Nanobody designs against a Trichomonas vaginalis bromodomain-containing protein

The target is a bromodomain-containing protein from Trichomonas vaginalis: MTLTKFQVDKCAKLIEKLLAKPICLPFIDLVDPDKDGAPDYLQIIKEPMSLHEVQKKLKNNSYSTIDQFVRDVNLIWSNAKEYNGADTLFSHMAMEAKIWFDGKMKQFSNTPEEEWTRKIQRTTQKLLEVLQHPPAELDPSGKLAHHEGEAPK

The starting binder is a nanobody, numbered sequentially along its chain: QVQLQESGGGLVQAGGSLRLSCAASGNISSLNYFGWYRQAPGKERELVASIVLGDFTIYADSVKGRFTISRDNAKNTVYLQMNSLKPEDTAVYYCAAIKVRSGFVQRSLGDENGYWGQGTQVTVSS

Structure prediction before any mutation:
Amino acid sequence: MTLTKFQVDKCAKLIEKLLAKPICLPFIDLVDPDKDGAPDYLQIIKEPMSLHEVQKKLKNNSYSTIDQFVRDVNLIWSNAKEYNGADTLFSHMAMEAKIWFDGKMKQFSNTPEEEWTRKIQRTTQKLLEVLQHPPAELDPSGKLAHHEGEAPK
Amino acid sequence: QVQLQESGGGLVQAGGSLRLSCAASGNISSLNYFGWYRQAPGKERELVASIVLGDFTIYADSVKGRFTISRDNAKNTVYLQMNSLKPEDTAVYYCAAIKVRSGFVQRSLGDENGYWGQGTQVTVSS
Repeated sequence: MTLTKFQVDKCAKLIEKLLAKPICLPFIDLVDPDKDGAPDYLQIIKEPMSLHEVQKKLKNNSYSTIDQFVRDVNLIWSNAKEYNGADTLFSHMAMEAKIWFDGKMKQFSNTPEEEWTRKIQRTTQKLLEVLQHPPAELDPSGKLAHHEGEAPK
Repeated sequence: QVQLQESGGGLVQAGGSLRLSCAASGNISSLNYFGWYRQAPGKERELVASIVLGDFTIYADSVKGRFTISRDNAKNTVYLQMNSLKPEDTAVYYCAAIKVRSGFVQRSLGDENGYWGQGTQVTVSS
């Protein structure tokens, strides 16, 4: 059994969004050790991966589970860190992409029914947060506010 | 041919601020990355901050929340605002510019892949 059409479409949209992010520019295609000046790349990185490779595998129905898809995407970030080192430009770019991707995967829906339910849950939570963060003129003491960062407006 | 000129370094007490500038000139239309690197005595050069096509910014973990990179496209100049400076920030700061391409891997931004400025000394006294 492979992924459903709904699952493939959701994963493909996530990959398209990653492909459009400027921070993902180094991860679009596989590293070419000769062209990219990294002759030892395949000695260090045993399982190369890129956004286009994941996209191709989605199109070819190569994933049986969402976890396999997530594993391949995570390989992109971990390969960058392993080859380049933790405090390098490409590792920081990979970590920012990973944070975005992990956030999206926490809200991932496997079926249209799940997606609808999550939308209801998110909308309800946003309503509750609006109720907990009244405009300053309606909460002059500031004691009712429970916001996590940004100033109201 | 690209020329990068840093300015704004100097001596400052811990907790203070400095603003570095990097002015780019020459054939700069092919560049899609600008960055600040630093090298302390006896250490390897390390990334501090960078700005990539579309104004996306990257910061080293050691400077997040304290340093801000920005650019002025009209002047072809990149800035590094350094606040809450610590003695550990003492280093020569280098401006770099490169073309980042799909599939490109960079273990070092050495002379084979881009352009470097001459460096500006930043010294933070305790």

All structures and binding changes described here are computational predictions, not experimental observations.

The first design swaps a CDR2 residue, F56W, where the binder's phenylalanine rests against target Pro22. Predicted binding is essentially unchanged, and the starting sequence remains the reference. Tryptophan lies against the same proline, so the larger ring appears to be tolerated without adding much.

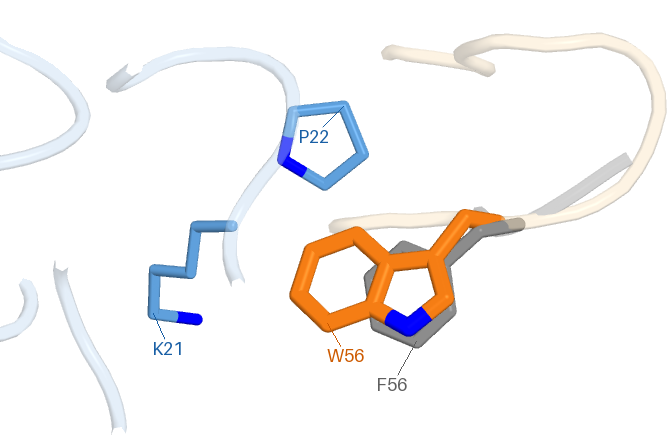
F56W near target Lys21 and Pro22, with the old binder laid onto the new pose, the old side chain in gray, the new one in orange and target residues in blue. Each close-up shows one of several predicted models, with close polar atoms joined by dashes; the text goes by what most predictions agree on, which may be fewer bonds.

Q106E changes a CDR3 glutamine that touches target Phe90. Predicted affinity rises sharply, and this design becomes the reference. Glu106 settles against target Asn84, Thr88 and Leu89, hydrogen bonding through its own backbone to Asn84 and through its side chain to the backbone of Leu89 and Phe90. Those residues begin a helix, where exposed backbone NH groups suit a carboxylate, which may account for part of the gain.

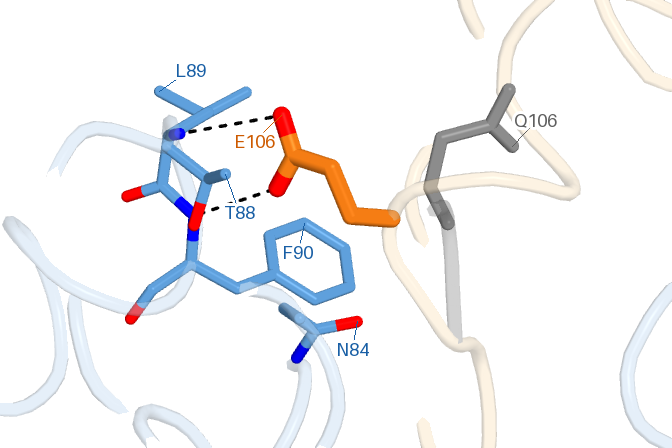
Q106E with target Asn84, Thr88, Leu89 and Phe90.

R107I replaces the neighboring CDR3 arginine, which forms a salt bridge with target Asp40 and both contacts and hydrogen bonds to Tyr83. The swap is predicted to destabilize the complex and is dropped. Isoleucine only grazes target Tyr83 and Asn84. A short hydrocarbon side chain can supply neither the charge pairing nor the hydrogen bond, which probably explains the loss.

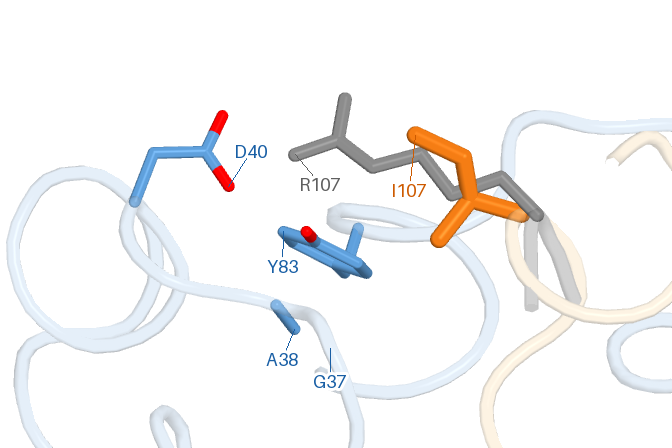
R107I with target Gly37, Ala38, Asp40 and Tyr83.

In V105P, the outgoing CDR3 valine sits among target Val31, Ala38, Tyr41 and Tyr83. Predicted binding holds about level, so the reference keeps valine. Proline retains Ala38 and Tyr83 and meets target Asp36, giving up Val31 and Tyr41. Either compact, nonpolar side chain seems able to fill this spot.

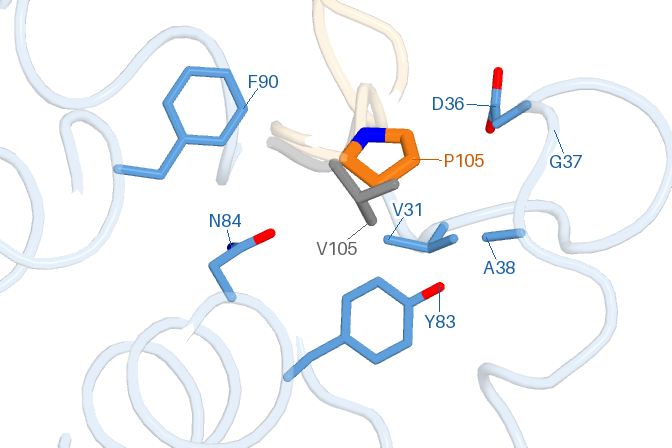
V105P with target Val31, Asp36, Ala38 and Tyr83 among the surrounding residues.

L109K alters a CDR3 leucine that leans on target Phe90. The modelled interface deteriorates severely, and the swap is discarded. The variant cannot be placed on the target with confidence, so its contacts cannot be interpreted. A plausible cause is the cost of putting a charged group where leucine covered an aromatic ring.

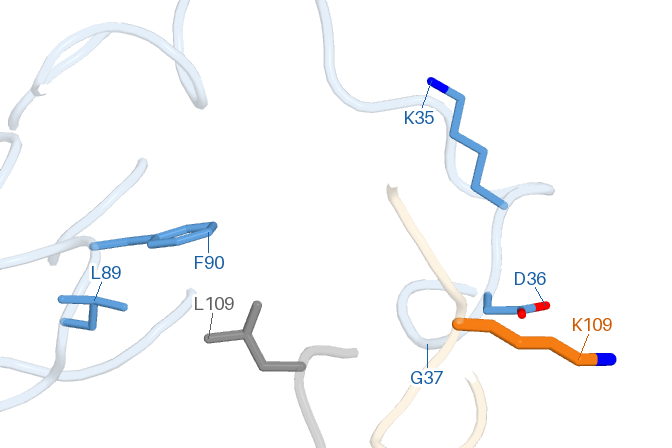
L109K laid onto the earlier design's pose, with target Lys35, Asp36, Gly37, Leu89 and Phe90.

V100M+R101M changes adjacent CDR3 residues: the valine contacts target Pro26 and Phe90, while the arginine only brushes Leu25 and Pro26. There is no clear shift in predicted affinity, and neither swap is kept. Met100 extends to target Leu25 and Met93 as well, while Met101 stays peripheral. Binder Ser102 trades a hydrogen bond to target Asp29 for one to the Leu25 backbone. The wider nonpolar contact brings no net benefit, though the swaps could be masking each other.

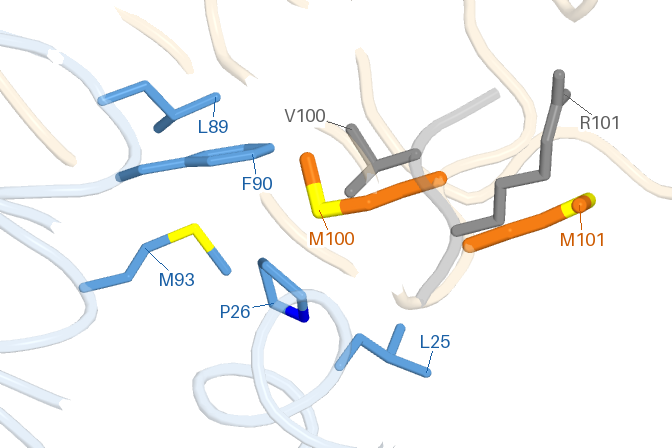
V100M+R101M with target Leu25, Pro26, Leu89, Phe90 and Met93.

R107K returns to the binder arginine that pairs with target Asp40 and hydrogen bonds to Tyr83. The modelled interface is about as good as before, and arginine stays in the reference. Lysine preserves both interactions and also lies against target Ala38. Taken with the isoleucine result, this suggests that the position needs a long, positively charged side chain, and that either basic residue will serve.

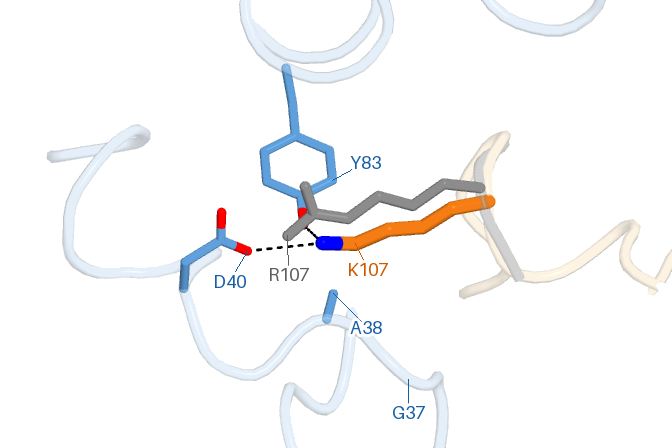
R107K with target Gly37, Ala38, Asp40 and Tyr83.

V100I+S108P pairs a swap at the CDR3 valine beside target Pro26 and Phe90 with one at a serine that hydrogen bonds to the backbone of target Asp36. Predicted binding is reduced, and the pair is set aside. Ile100 adds contact with target Leu25, but Pro108 has no consistent partner, and binder Arg107 loses its salt bridge to Asp40. Proline may remove a useful hydrogen bond and distort the loop, although this design does not separate the swaps.

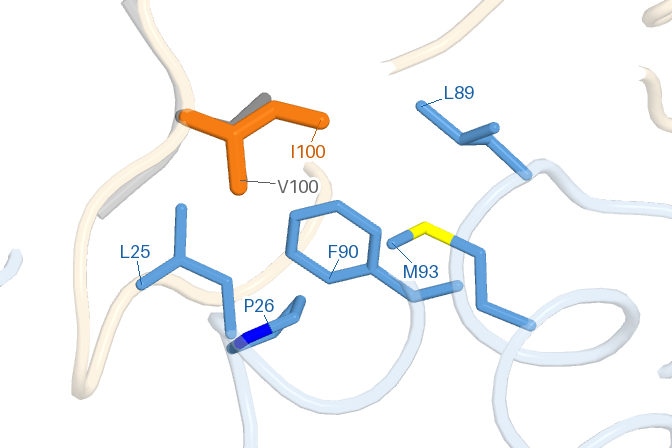
V100I, from V100I+S108P, with target Leu25, Pro26, Leu89, Phe90 and Met93.

L109Q puts a neutral, polar residue in place of the binder leucine that touches target Phe90. Predicted affinity falls steeply, leaving the reference as it is. Gln109 makes no lasting contact with the target, and binder Arg107 loses its hydrogen bond to Tyr83. Since glutamine and lysine both fare badly, the likely common cause is the loss of leucine's hydrophobic contact, rather than charge alone.

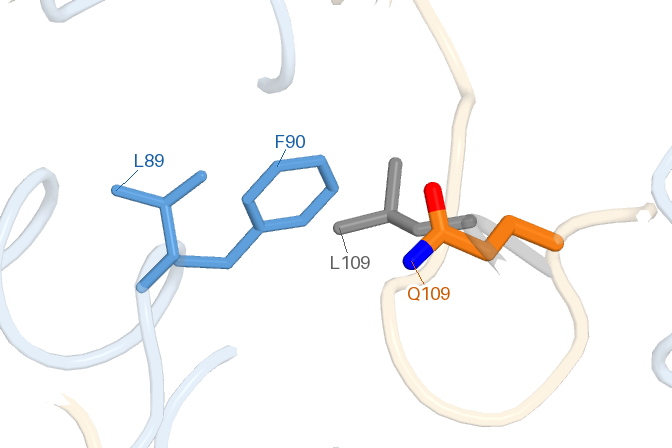
L109Q with target Leu89 and Phe90.

F104M swaps a CDR3 phenylalanine that also lies against target Phe90. The change is predicted to stabilize the complex, and it joins Q106E in the reference. Methionine touches the same target residue, so the contacts do not explain the gain. Its flexible, nonpolar chain may simply fit against the ring more easily.

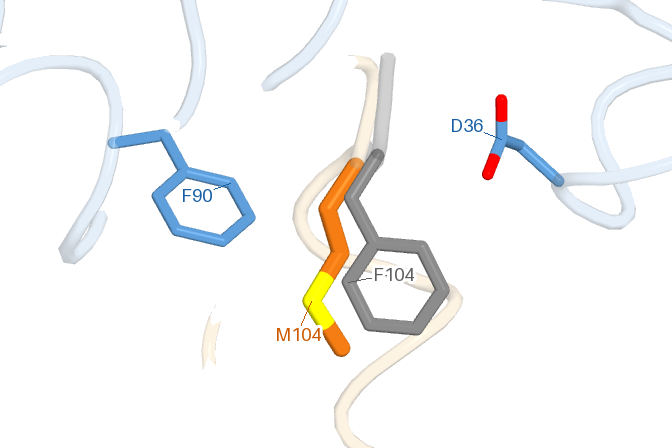
F104M with target Asp36 and Phe90.

L53P+V100I combines a swap at a CDR2 leucine next to target Pro22 with one at the CDR3 valine, which in this reference contacts target Leu25, Pro26 and Phe90. The modelled interface improves, and both swaps are carried forward. Each new residue keeps its predecessor's partners, while binder Leu47, Val52 and Asp61 pick up contacts with target Thr88, Met93 and Asp87, respectively. Proline might steady CDR2, and isoleucine might fill its hydrophobic site more fully. Neither can be credited alone, and V100I was also part of the less favorable pair with S108P.

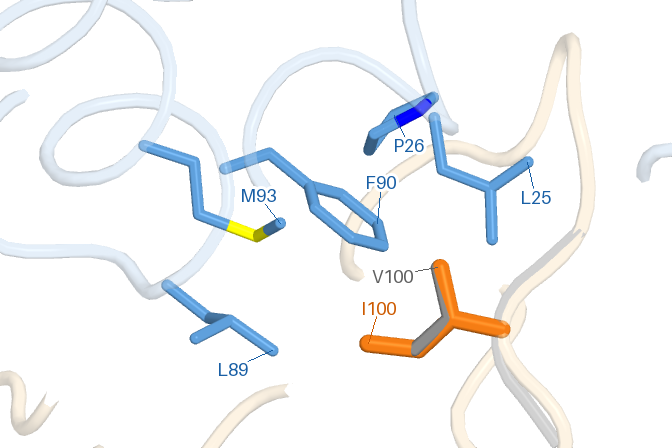
V100I, from L53P+V100I, with target Leu25, Pro26, Leu89, Phe90 and Met93.

G103L adds a side chain to a CDR3 glycine whose backbone hydrogen bonds to the backbone of target Pro26. Predicted binding is greatly reduced, and the reference retains glycine. Leucine touches Pro26, but the backbone bond disappears. Binder Ser102 also loses its bonds to the backbone of target Leu25 and Ile28, and binder Leu109 comes away from Phe90. The extra bulk probably keeps the loop from lying close to the target.

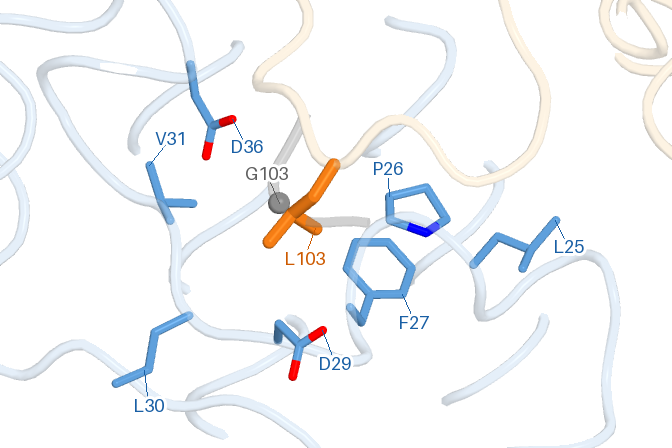
G103L with target Leu25, Pro26, Phe27, Asp29, Leu30, Val31 and Asp36.

I58F+S102A changes a CDR2 isoleucine that contacts target His92 and Met93, together with the CDR3 serine that hydrogen bonds to the backbone of target Leu25, Ile28 and Asp29. Predicted affinity falls, so neither swap is adopted. Phe58 keeps His92 but exchanges Met93 for Leu89, and binder Leu47 and Asp61 lose contacts with target Thr88 and Asp87. Ala102 touches Ile28 and Asp29 but has no hydroxyl to bond with them. Losing those bonds is a likely cost, though the bulkier residue at 58 may contribute too.

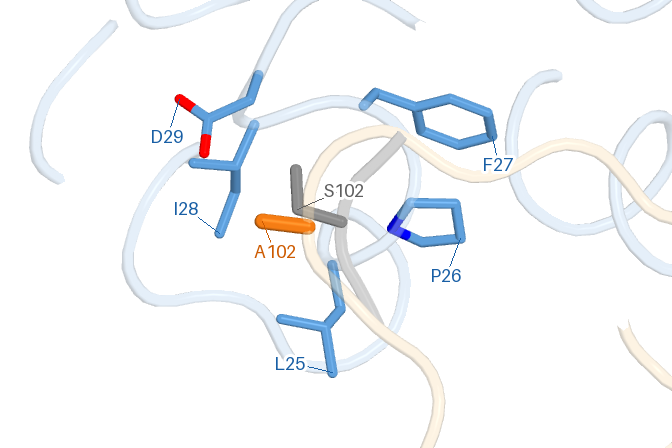
S102A, from I58F+S102A, with target Leu25, Pro26, Phe27, Ile28 and Asp29.

E106I replaces the binder glutamate that nestles against target Asn84, Thr88 and Leu89 and hydrogen bonds to the backbone of Leu89 and Phe90. The modelled interface deteriorates, and glutamate stays. Isoleucine keeps the backbone bond to Asn84 and still touches Asn84 and Thr88, but cannot bond to the start of the helix. Binder Ser108 also loses its bond to target Asp36. A nonpolar side chain seems poorly matched to this polar site.

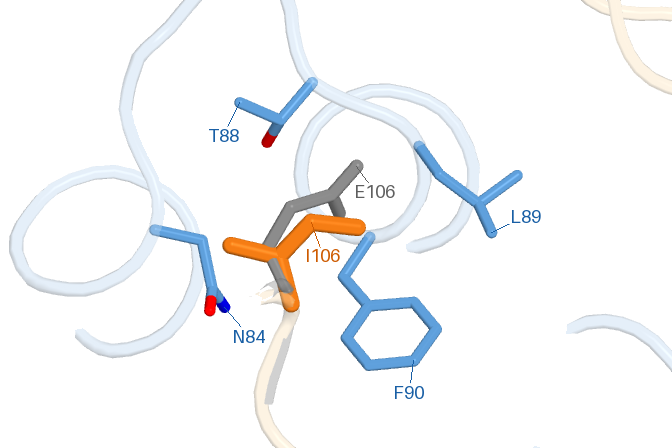
E106I with target Asn84, Thr88, Leu89 and Phe90.

E106N puts a shorter, neutral amide in place of the same glutamate, with its bonds to the backbone of target Leu89 and Phe90. Predicted binding is about the same, and the reference stands. Asparagine keeps the backbone bond to Asn84 and contacts Asn84, Thr88 and Phe90, without glutamate's bonds to the helix. Neither those bonds nor a negative charge therefore appears essential. Polarity alone is not enough either, since glutamine did much worse in the starting design, and the contacts do not fully explain that difference.

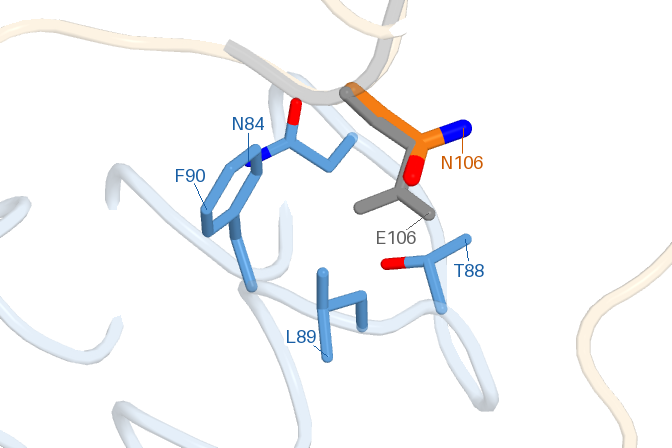
E106N with target Asn84, Thr88, Leu89 and Phe90.

G103I places a beta-branched residue at the binder glycine that bonds, backbone to backbone, with target Pro26. This swap is predicted to destabilize the complex and is not kept. Isoleucine reaches target Asp29, Leu30, Val31 and Asp36, but the Pro26 bond is lost, as are binder Ser102's bonds to the backbone of Leu25, Ile28 and Asp29. As with leucine, new side-chain contacts apparently cannot make up for the disrupted hydrogen bonds.

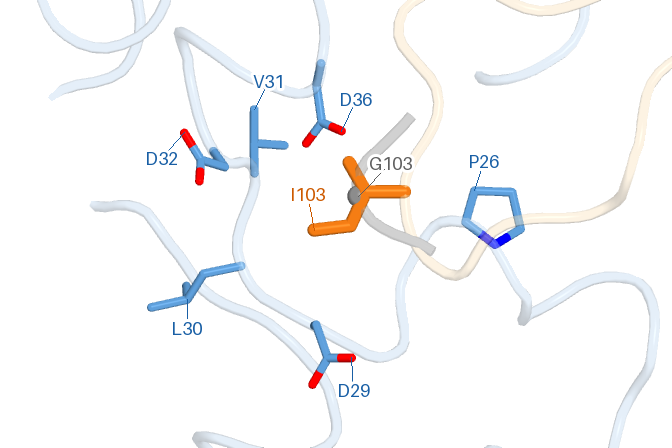
G103I with target Pro26, Asp29, Leu30, Val31, Asp32 and Asp36.

The best design overall carries L53P+V100I+F104M+Q106E. Its modelled interface is a confident one, and its predicted binding is greatly improved over the start.

Its sequence is: QVQLQESGGGLVQAGGSLRLSCAASGNISSLNYFGWYRQAPGKERELVASIVPGDFTIYADSVKGRFTISRDNAKNTVYLQMNSLKPEDTAVYYCAAIKIRSGMVERSLGDENGYWGQGTQVTVSS

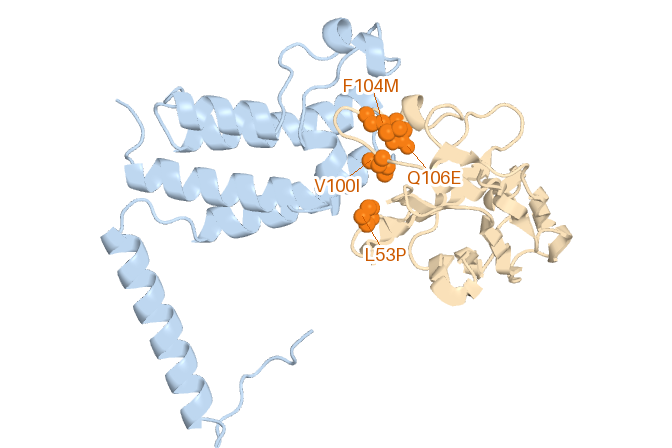
The whole final complex, with the target in pale blue, the binder in pale orange and the side chains that differ from the start as orange spheres.

For this target, the predictions favor a CDR3 that surrounds Phe90 with nonpolar side chains and anchors itself with polar contacts on either side. Binder Ile100, Met104 and Leu109 cover that ring, with methionine preferred to phenylalanine at 104 and lysine or glutamine strongly disfavored at 109. Position 106 does best with glutamate or asparagine beside target Asn84 and Thr88, and less well with glutamine or isoleucine. Position 107 favors arginine or lysine, reaching target Asp40 and Tyr83, while 105 accepts a compact valine or proline against Tyr83.

Along target Leu25 to Asp29, the predictions favor glycine at binder position 103, with bulky side chains avoided so that the backbone hydrogen bonds survive. Serine is the safer choice at 102 and 108, although each was changed only alongside another swap. In CDR2, the best design has Pro53 against target Pro22 and Ile58 against His92 and Met93, with neither tested alone, and position 56 tolerates phenylalanine or tryptophan. Extra contact from a larger side chain is not favored when it costs the loop its hydrogen bonds.